Side-chain changes in a minibinder against a CheW-like protein

The target is a CheW-like domain-containing protein from Pseudomonadota.

Target sequence: MNEQRTNLTSRQRLHEYQAMLARRLQEARAKSATEGFLGVQIGEHHWLLSLTETGEVLDYQPPARVPLTQPWYLGLVNARGNLLGVIDFGLFCGEAPTGSGSGAKIVVLSKDPQRACAIVVPRVAGLRSLSDLQPAEATAEVGRPWLGRAWSDAQGTQWRELDVRQLLADPAFLQVGRSRT

Starting binder sequence: MKLDLENATLDIVQPYNENGFMLALRFPDGTIIPGVLEEEGDYWRVTLIVNDREVEFLVPDEQVDDFVQNAPDYYIEVFPNGKGLLKSKSEQ

The predicted pose of the binder on its target:
């Protein structure tokens, strides 16, 4: 076993070392792409959206207001023939209304056209790789089942994963209508 | 006034509440007229936002499936008070 390695020439050992390093770099890039997030800041909080589950990021366009809906339900946009419900997620969480100024984006929450909704993001903080994050203490909150794993980055910024499947199943998020009475 | 639904596509977008659905009328020019469709006994109440104003009309329960599936066959007569009447083009 170890003696079989000592029978290799120095050139063969260097080739094996180069192949091992190339494979580790390939695995690191694949792992990063698989475990990558879109980082967004909404209100005072920083959120991570899974790149494998998150749909397109679109330039902001004013939604068409739907009557008798919650204030955080901004309305509908037509994105390449598909209707998207546009949500002010910060306002849904009890923050101040999210601005739609220059540079605002609409982030589609799911690639599934049957779950066609999106959130307004005033600023995209860029891509985040799991390898650049350290686990942080995650506290569950009553009524917020969509709070996922918690992380911190090298600058001490606290990030929270938004569990989109849980959000799209949350009765509080599904209740977009307001009572007529 | 007359809101002609020719070439419109009516989508049932999602549940609005226990008795109703969010809908949208989409036109080829990219215009969206959003609204809600709520069941009230033998009728469905439709409320649309047309030119930033609410337009409301009733659809009999026996006609609602046809209206949803064949919206281009209909138009809405809109009165100054925001009330409307759904009319079939085949009855003109």
């Amino acid at each position: 076993m170890n003696e079989q390695r000592t029978n290799l020439t120095s050139r063969q050992r260097l080739h094996e070392y180069q192949a091992m390093l190339a494979r580790r770099l390939q695995e690191a890039r694949a792992k990063s792409a698989t475990e990558g997030f879109l980082g967004v800041q909404i209100g005072e909080h920083h959120w991570l959206l899974s790149l494998t589950e998150t749909g397109e990021v679109l330039d902001y366009q004013p939604p068409a207001r739907v009557p008798l809906t919650q204030p955080w339900y901004l309305g509908l946009v037509n994105a390449r023939g598909n209707l998207l419900g546009v949500i002010d997620f910060g306002l849904f969480c009890g923050e101040a209304p999210t601005g739609s100024g220059s540079g605002a984006k609409i982030v589609v929450l799911s690639k599934d056209p049957q779950r066609a909704c999106a959130i307004v993001v005033p600023r995209v903080a860029g891509l985040r790789s799991l390898s650049d994050l350290q686990p942080a203490e995650a506290t569950a909150e009553v009524g917020r089942p969509w709070l996922g794993r918690a992380w911190s980055d090298a600058q001490g910024t606290q990030w929270r994963e938004l569990d989109v499947r849980q959000l799209l199943a949350d009765p509080a998020f599904l209740q977009v209508g307001r009572s007529r009475t | 006034m007359k809101l002609d639904l020719e070439n419109a596509t009516l989508d049932i977008v999602q549940p609005y509440n226990e008795n109703g659905f969010m809908l949208a009328l989409r036109f080829p020019d990219g215009t969206i007229i959003p609204g809600v469709l709520e069941e009230e006994g033998d009728y469905w109440r439709v409320t649309l936002i047309v030119n930033d104003r609410e337009v409301e009309f009733l659809v009999p329960d026996e006609q609602v499936d046809d209206f949803v599936q064949n919206a281009p066959d209909y138009y809405i007569e809109v009165f100054p008070n925001g009330k409307g009447l759904l009319k079939s083009k085949s009855e003109q």

All structures and changes in binding described here are computed predictions, not measurements.

1. V36L lengthens a valine on the binder's fourth strand that only grazes target Val66 and Pro67. The predicted effect on binding is unfavorable. The leucine rests against target Pro67 and Leu68, but binder Thr47 loses Pro67 and binder Glu56 loses its salt bridge to target Arg180. The extra bulk probably gains its contacts at the expense of its neighbors.

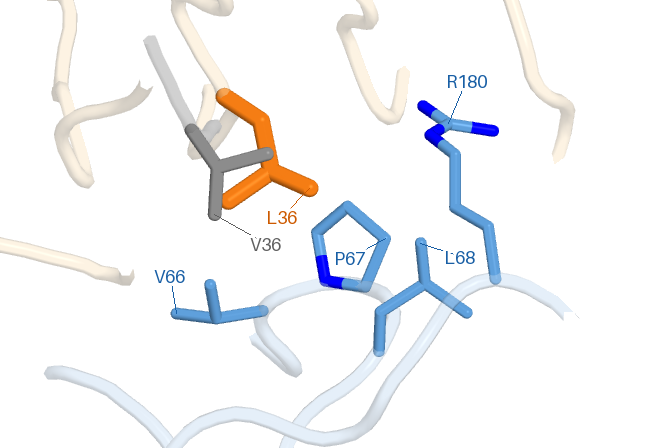
V36L, with the old side chain in gray, the new one in orange, and target Val66, Pro67, Leu68 and Arg180 in blue. Throughout, dashed lines are the polar contacts of just the one model drawn; the discussion ignores those that don't recur across predictions.

2. R26I replaces an arginine on the binder's third strand that lies against target Leu83 and hydrogen-bonds to the backbone of Gly81. Relative to the running best, the variant does essentially nothing to predicted binding and is set aside. Isoleucine still touches Leu83, although binder Asp11 no longer does. The lost hydrogen bond appears dispensable.

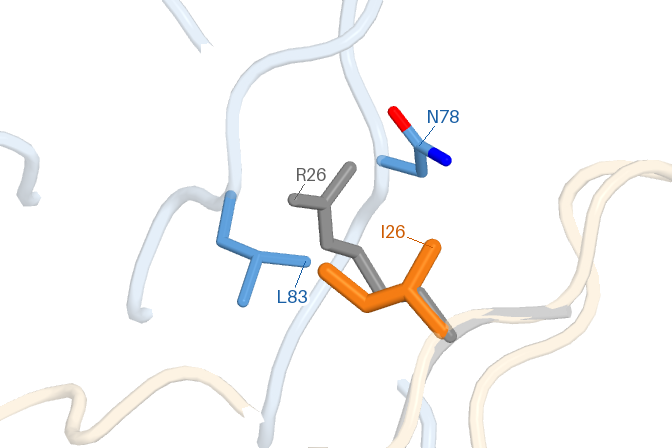
R26I near target Asn78 and Leu83, with the old binder laid onto the new pose.

3. R26Y exchanges the same arginine, with its contacts to target Gly81 and Leu83, for an aromatic residue. With R26Y in place, modelled binding is weaker than for the running best. Tyrosine instead touches and hydrogen-bonds to target Asn78, while binder Asp11 and Met22 lose target Leu83 and Leu76, respectively. A rigid ring may fit poorly beside these leucines.

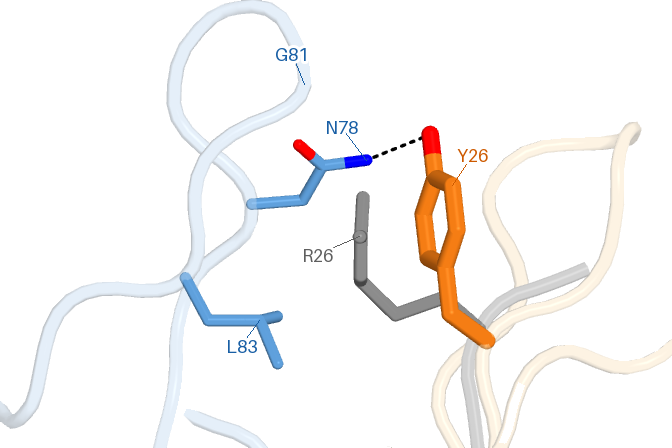
R26Y with target Asn78, Gly81 and Leu83.

4. Y16F removes the hydroxyl from Tyr16 on the binder's second strand. This tyrosine contacts target Leu68 and Gly177 and hydrogen-bonds to the backbones of Leu68 and Arg178. So edited, the binder is predicted to bind more strongly, and Y16F is carried forward. Phenylalanine keeps the packing and a backbone-to-backbone hydrogen bond with Gly177, and adds target Thr69. The hydroxyl's bonds may not have repaid the cost of taking it out of water.

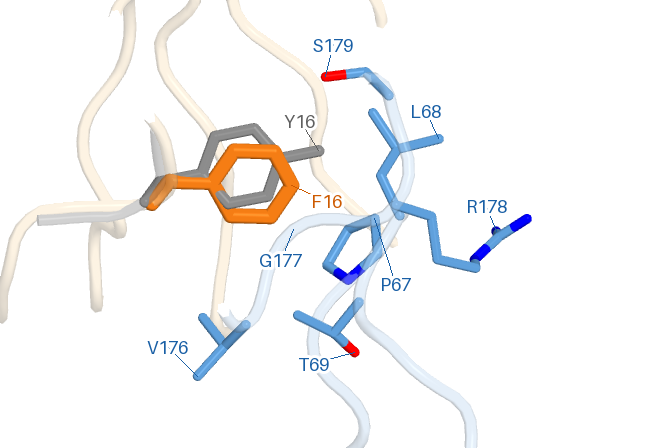
Y16F with target residues including Leu68, Thr69, Gly177 and Arg178.

5. N17D and A24Y change the binder's second-strand Asn17, which has no lasting target contact, and third-strand Ala24, which brushes target Leu76 and Leu83. Introducing the pair greatly lowers predicted affinity. The binder can no longer be placed reliably on the target. Crowding by tyrosine is plausible, but it cannot be separated from the effect of the new charge.

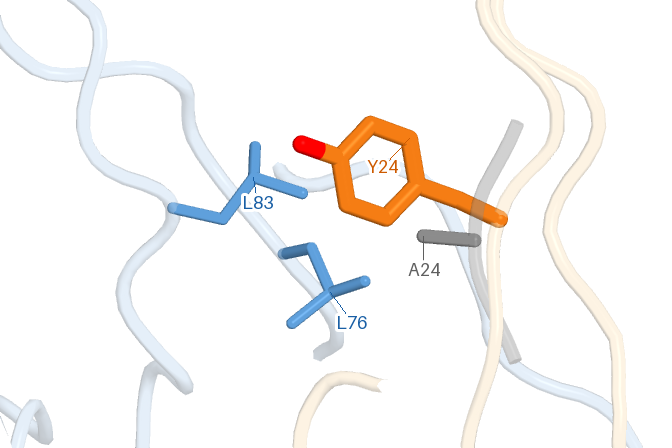
A24Y with target Leu76 and Leu83.

6. M22H replaces a methionine on the binder's third strand that nestles against target Val66, Tyr73 and Leu76. The change is expected to lower affinity sharply. Histidine meets target Val66, Thr69 and Val176 and hydrogen-bonds to the Leu68 backbone, but the binder shifts. Its Phe16 loses Thr69 and the bond to target Gly177, and its Thr47 leaves target Pro67. A polar ring seems ill suited to this largely hydrophobic patch.

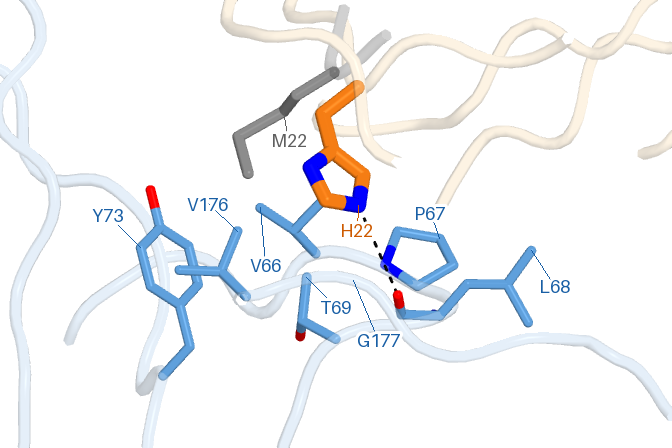
M22H with target residues including Val66, Leu68, Thr69, Tyr73 and Val176.

7. R26K keeps the positive charge of binder Arg26, the partner of target Gly81 and Leu83. Evaluated for its effect on binding, it is predicted to be neutral and is not retained. Lysine reproduces both interactions, which probably explains the tolerance, although binder Ile32 loses target Val77 and Asn78.

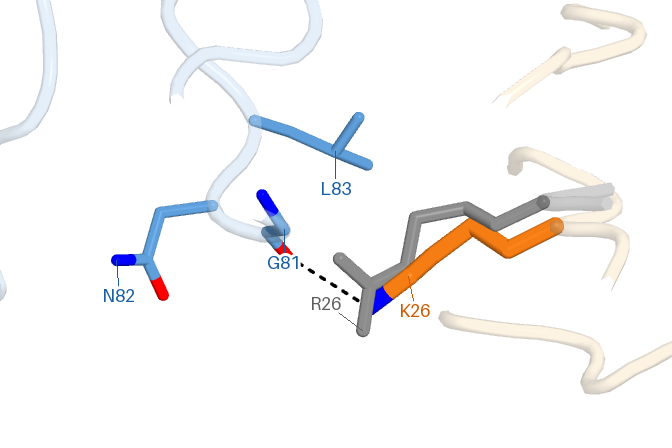
R26K with target Gly81, Asn82 and Leu83.

8. I49N puts an amide on the binder's fifth strand, where isoleucine leans on target Pro67. Relative to the running best, the variant improves predicted binding, and I49N joins Y16F. Asparagine keeps the proline contact and adds a hydrogen bond to the backbone of target Arg65. The likely benefit is that a polar group in the target's loop gains a partner while the packing survives.

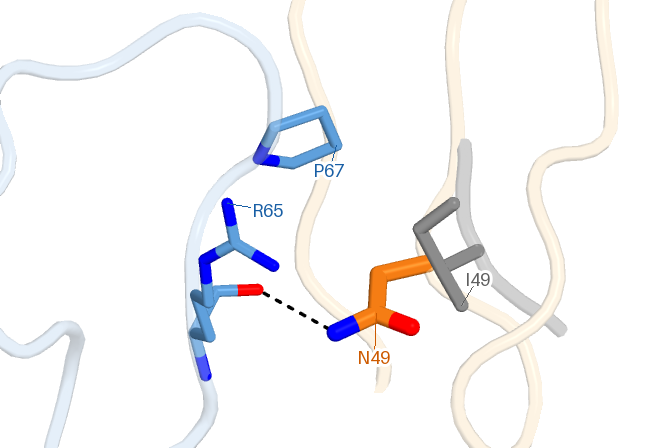
I49N with target Arg65 and Pro67.

9. Q14I and R26W replace the binder's second-strand Gln14, which hydrogen-bonds to the backbone of target Ala116, and Arg26, which engages target Gly81 and Leu83. With both in place, computed binding is far weaker than for the running best. Isoleucine contacts target Val176, tryptophan contacts Leu83, and binder Val13 gains target Leu76, but both hydrogen bonds disappear. Either the missing amide or the bulky ring could be responsible.

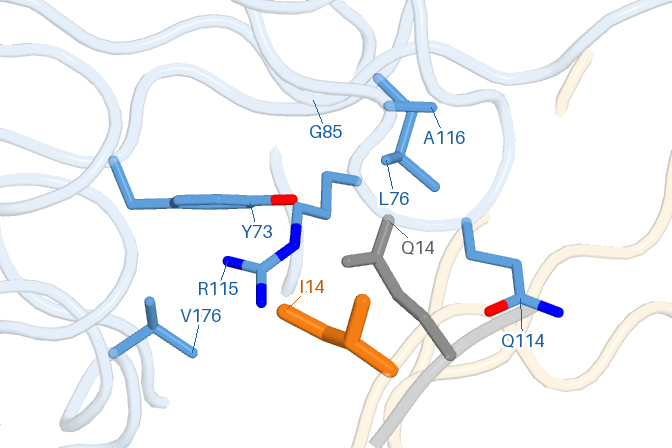
Q14I with target residues including Tyr73, Leu76, Ala116 and Val176.

10. P15N replaces a proline on the binder's second strand that just reaches target Gln114. The edited binder is expected to bind about as strongly, so the running best stands. Asparagine skims target Leu174 and Val176. Binder Asp11 and Val13 gain target Leu83 and Leu76, respectively, while binder Ile32 loses target Ala64. Position 15 seems peripheral with either residue.

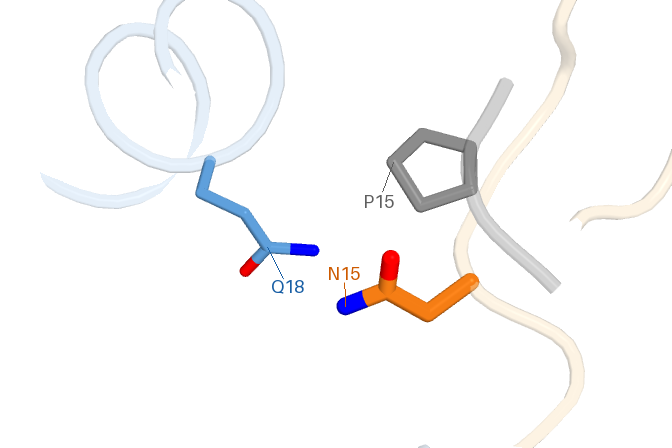
P15N and target Gln18, with the old binder laid onto the new pose.

11. M22Y and P34L enlarge binder Met22, now against target Val66 and Tyr73, and the binder's fourth-strand Pro34, which lies along target Ala64, Arg65 and Val66. Introducing them lowers predicted affinity severely. No trustworthy arrangement of the complex emerges, so there are no new contacts to interpret. Either change may overfill the space around Val66.

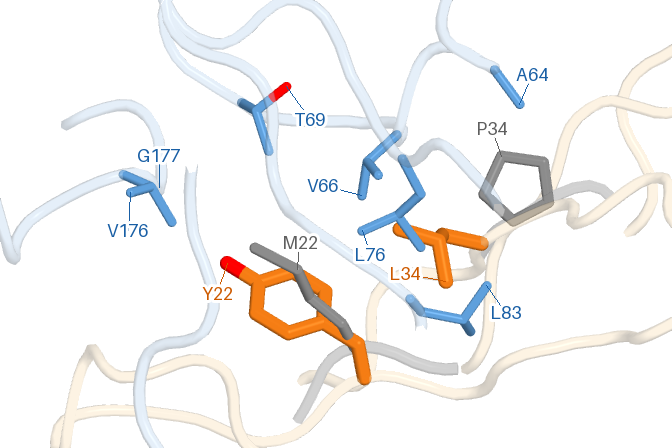
P34L and M22Y laid onto the earlier design's pose, with target residues including Ala64, Val66, Thr69 and Leu76.

12. M22V and L23I alter neighbors on the binder's third strand: Met22 contacts target Val66 and Tyr73, while Leu23 scarcely meets target Leu76. The pair is expected to raise affinity, and both changes enter the running best. Valine sits against Val66 and Leu76, and isoleucine stays marginal. Binder Asp11, Val13 and Gln14 gain contacts with target Leu83, Leu76 and Tyr73, respectively. Beta-branched residues suit strands, and the shorter valine may let the sheet settle closer, but neither change can be credited alone.

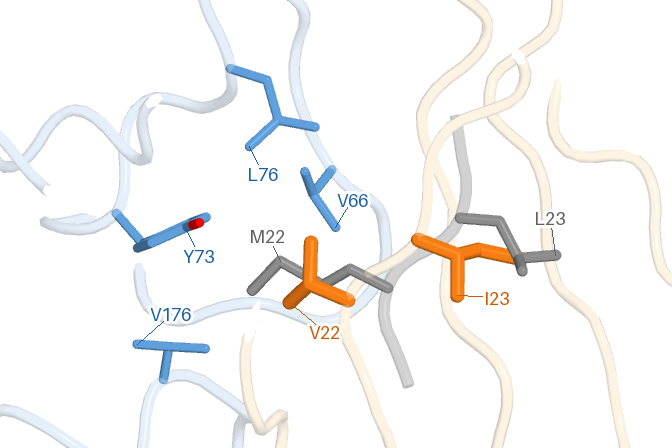
M22V and L23I with target Val66, Tyr73, Leu76 and Val176.

13. A24R places a long, charged side chain where binder Ala24 lightly meets target Leu76 and Leu83. The computed verdict on binding is unfavorable. Arginine reaches Leu83, but binder Asp11 loses that leucine, binder Ile32 loses Leu76, and binder Arg26 loses its bond to target Gly81. The small alanine probably leaves room for these neighbors to approach.

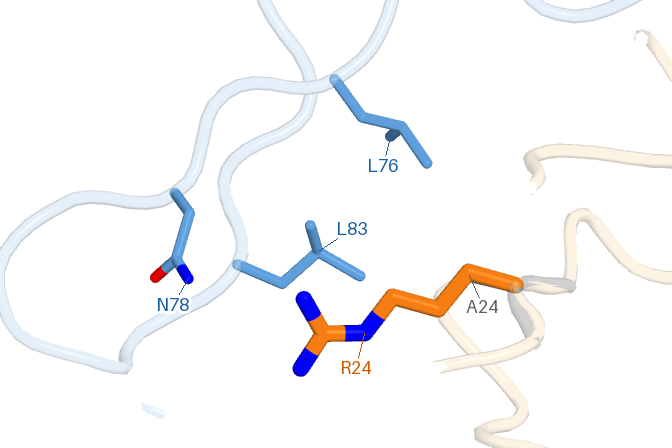
A24R near target Leu76, Asn78 and Leu83, with the old binder laid onto the new pose.

14. Q14M and A24Y replace binder Gln14, which now touches and hydrogen-bonds to target Tyr73, and binder Ala24, close to target Leu76 and Leu83. Relative to the running best, the variant reduces predicted binding. Methionine keeps Tyr73 without the hydrogen bond, and tyrosine contacts both leucines. The binder shifts, however, and its Asp11, Val22 and Ile32 lose target Leu83, Leu76 and Ala64, respectively. The ring may act as a wedge, though its effect is not isolated.

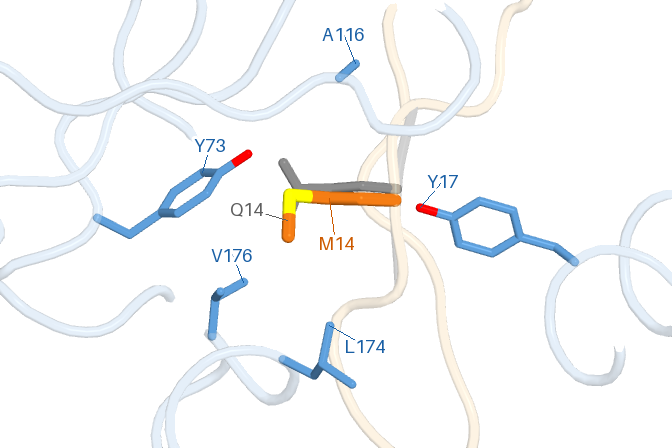
Q14M near target Tyr73, Ala116, Leu174 and Val176, with the old binder laid onto the new pose.

15. N19D adds a negative charge to a binder loop, where Asn19 makes no persistent target contact. With N19D in place, modelled binding is about the same as for the running best, and the change is dropped. Aspartate also finds no stable partner, presumably because it faces solvent.

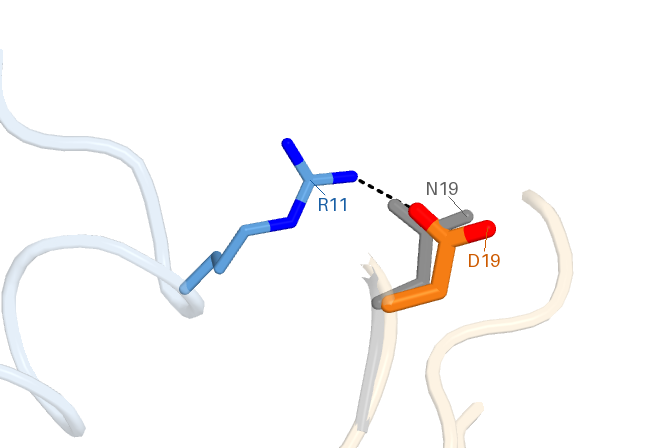
N19D and target Arg11, with the old binder laid onto the new pose.

16. E18H and L48I change the binder's loop residue Glu18 and fifth-strand Leu48, which make glancing contact with target Gln175 and Pro67, respectively. So edited, the binder is predicted to bind less strongly. Histidine has no consistent contact, and isoleucine stays at the edge of Pro67. Binder Ile32 gains target Val77 and binder Val36 gains Pro67, but binder Asn49 loses its bond to target Arg65. That loss may explain the result, whichever change causes it.

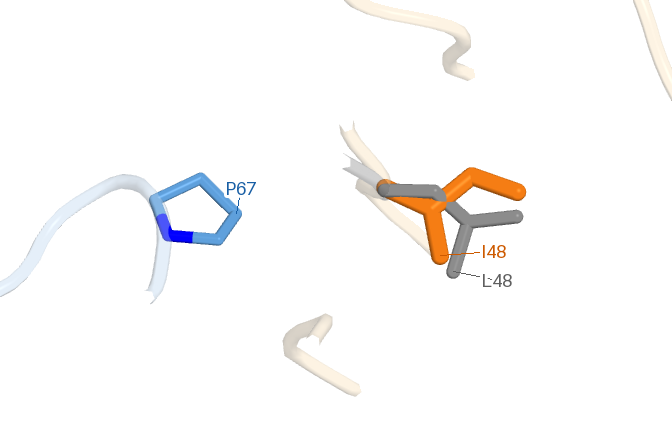
L48I with target Pro67.

17. Q14P puts proline into the binder's second strand, replacing the glutamine bonded to target Tyr73. Introducing it lowers computed affinity. Proline only brushes target Gln114 and Ala116. Binder Pro15, Asn17 and Val22 pick up contacts, but binder Phe16 loses target Leu68, Thr69 and its backbone bond with Gly177. Proline, rigid and lacking a backbone NH, probably distorts the strand that positions Phe16.

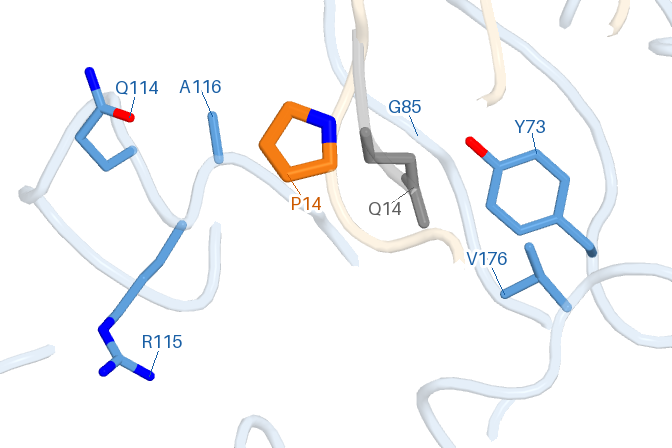
Q14P with target residues including Tyr73, Gln114 and Ala116.

18. N17L replaces binder Asn17, now in faint contact with target Gln175. The change is expected to leave affinity essentially intact and is not kept. Leucine lies against target Gly177 and Arg178, and its backbone hydrogen-bonds to Gln175. Meanwhile, binder Phe16 and Arg26 lose their bonds to target Gly177 and Gly81, so gains and losses appear to cancel.

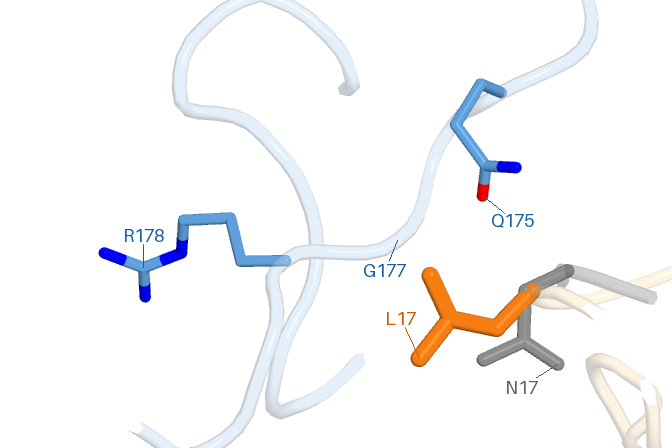
N17L with target Gln175, Gly177 and Arg178.

The best design overall comes from step 12. It carries Y16F, M22V, L23I and I49N and is predicted to bind far more strongly than the start.

Final binder sequence: MKLDLENATLDIVQPFNENGFVIALRFPDGTIIPGVLEEEGDYWRVTLNVNDREVEFLVPDEQVDDFVQNAPDYYIEVFPNGKGLLKSKSEQ

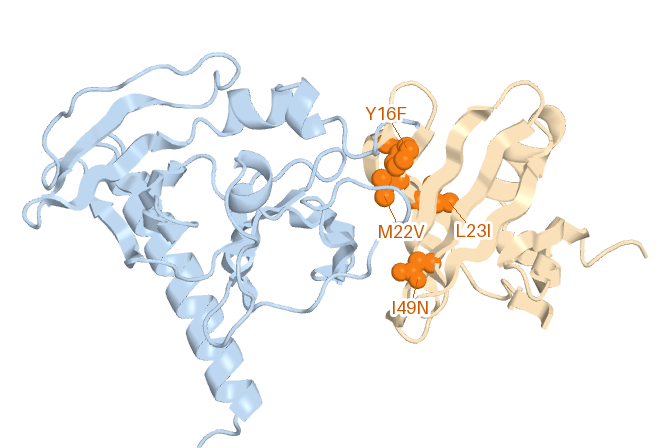
The final complex, with the target in pale blue, the binder in pale orange, and side chains that differ from the start as orange spheres.

Against this target, the predictions favor a binder sheet with compact hydrophobic side chains and a few well-placed polar ones. Binder Val13, Val22, Ile32 and Pro34 cover the target's Leu76, Leu83 and the loop from Ala64 to Val66, with Val22 favored as a pair with Ile23. Binder position 16 prefers phenylalanine to tyrosine against target Leu68, Thr69 and Gly177. Binder position 49 prefers an asparagine that bonds to the target's Arg65 backbone and, like binder Thr47, touches target Pro67. Binder Gln14 bonds to target Tyr73, and binder Glu38 forms a salt bridge with target Arg180. At binder position 26, arginine, lysine and isoleucine serve about equally.

The predictions disfavor rings at binder positions 22 and 26, large residues at 24, leucine at 36 and proline at 14, although some of the evidence on bulk comes from paired changes. They favor contacts that leave the rest of the interface seated, since a larger side chain here often gains its own contacts while costing its neighbors theirs.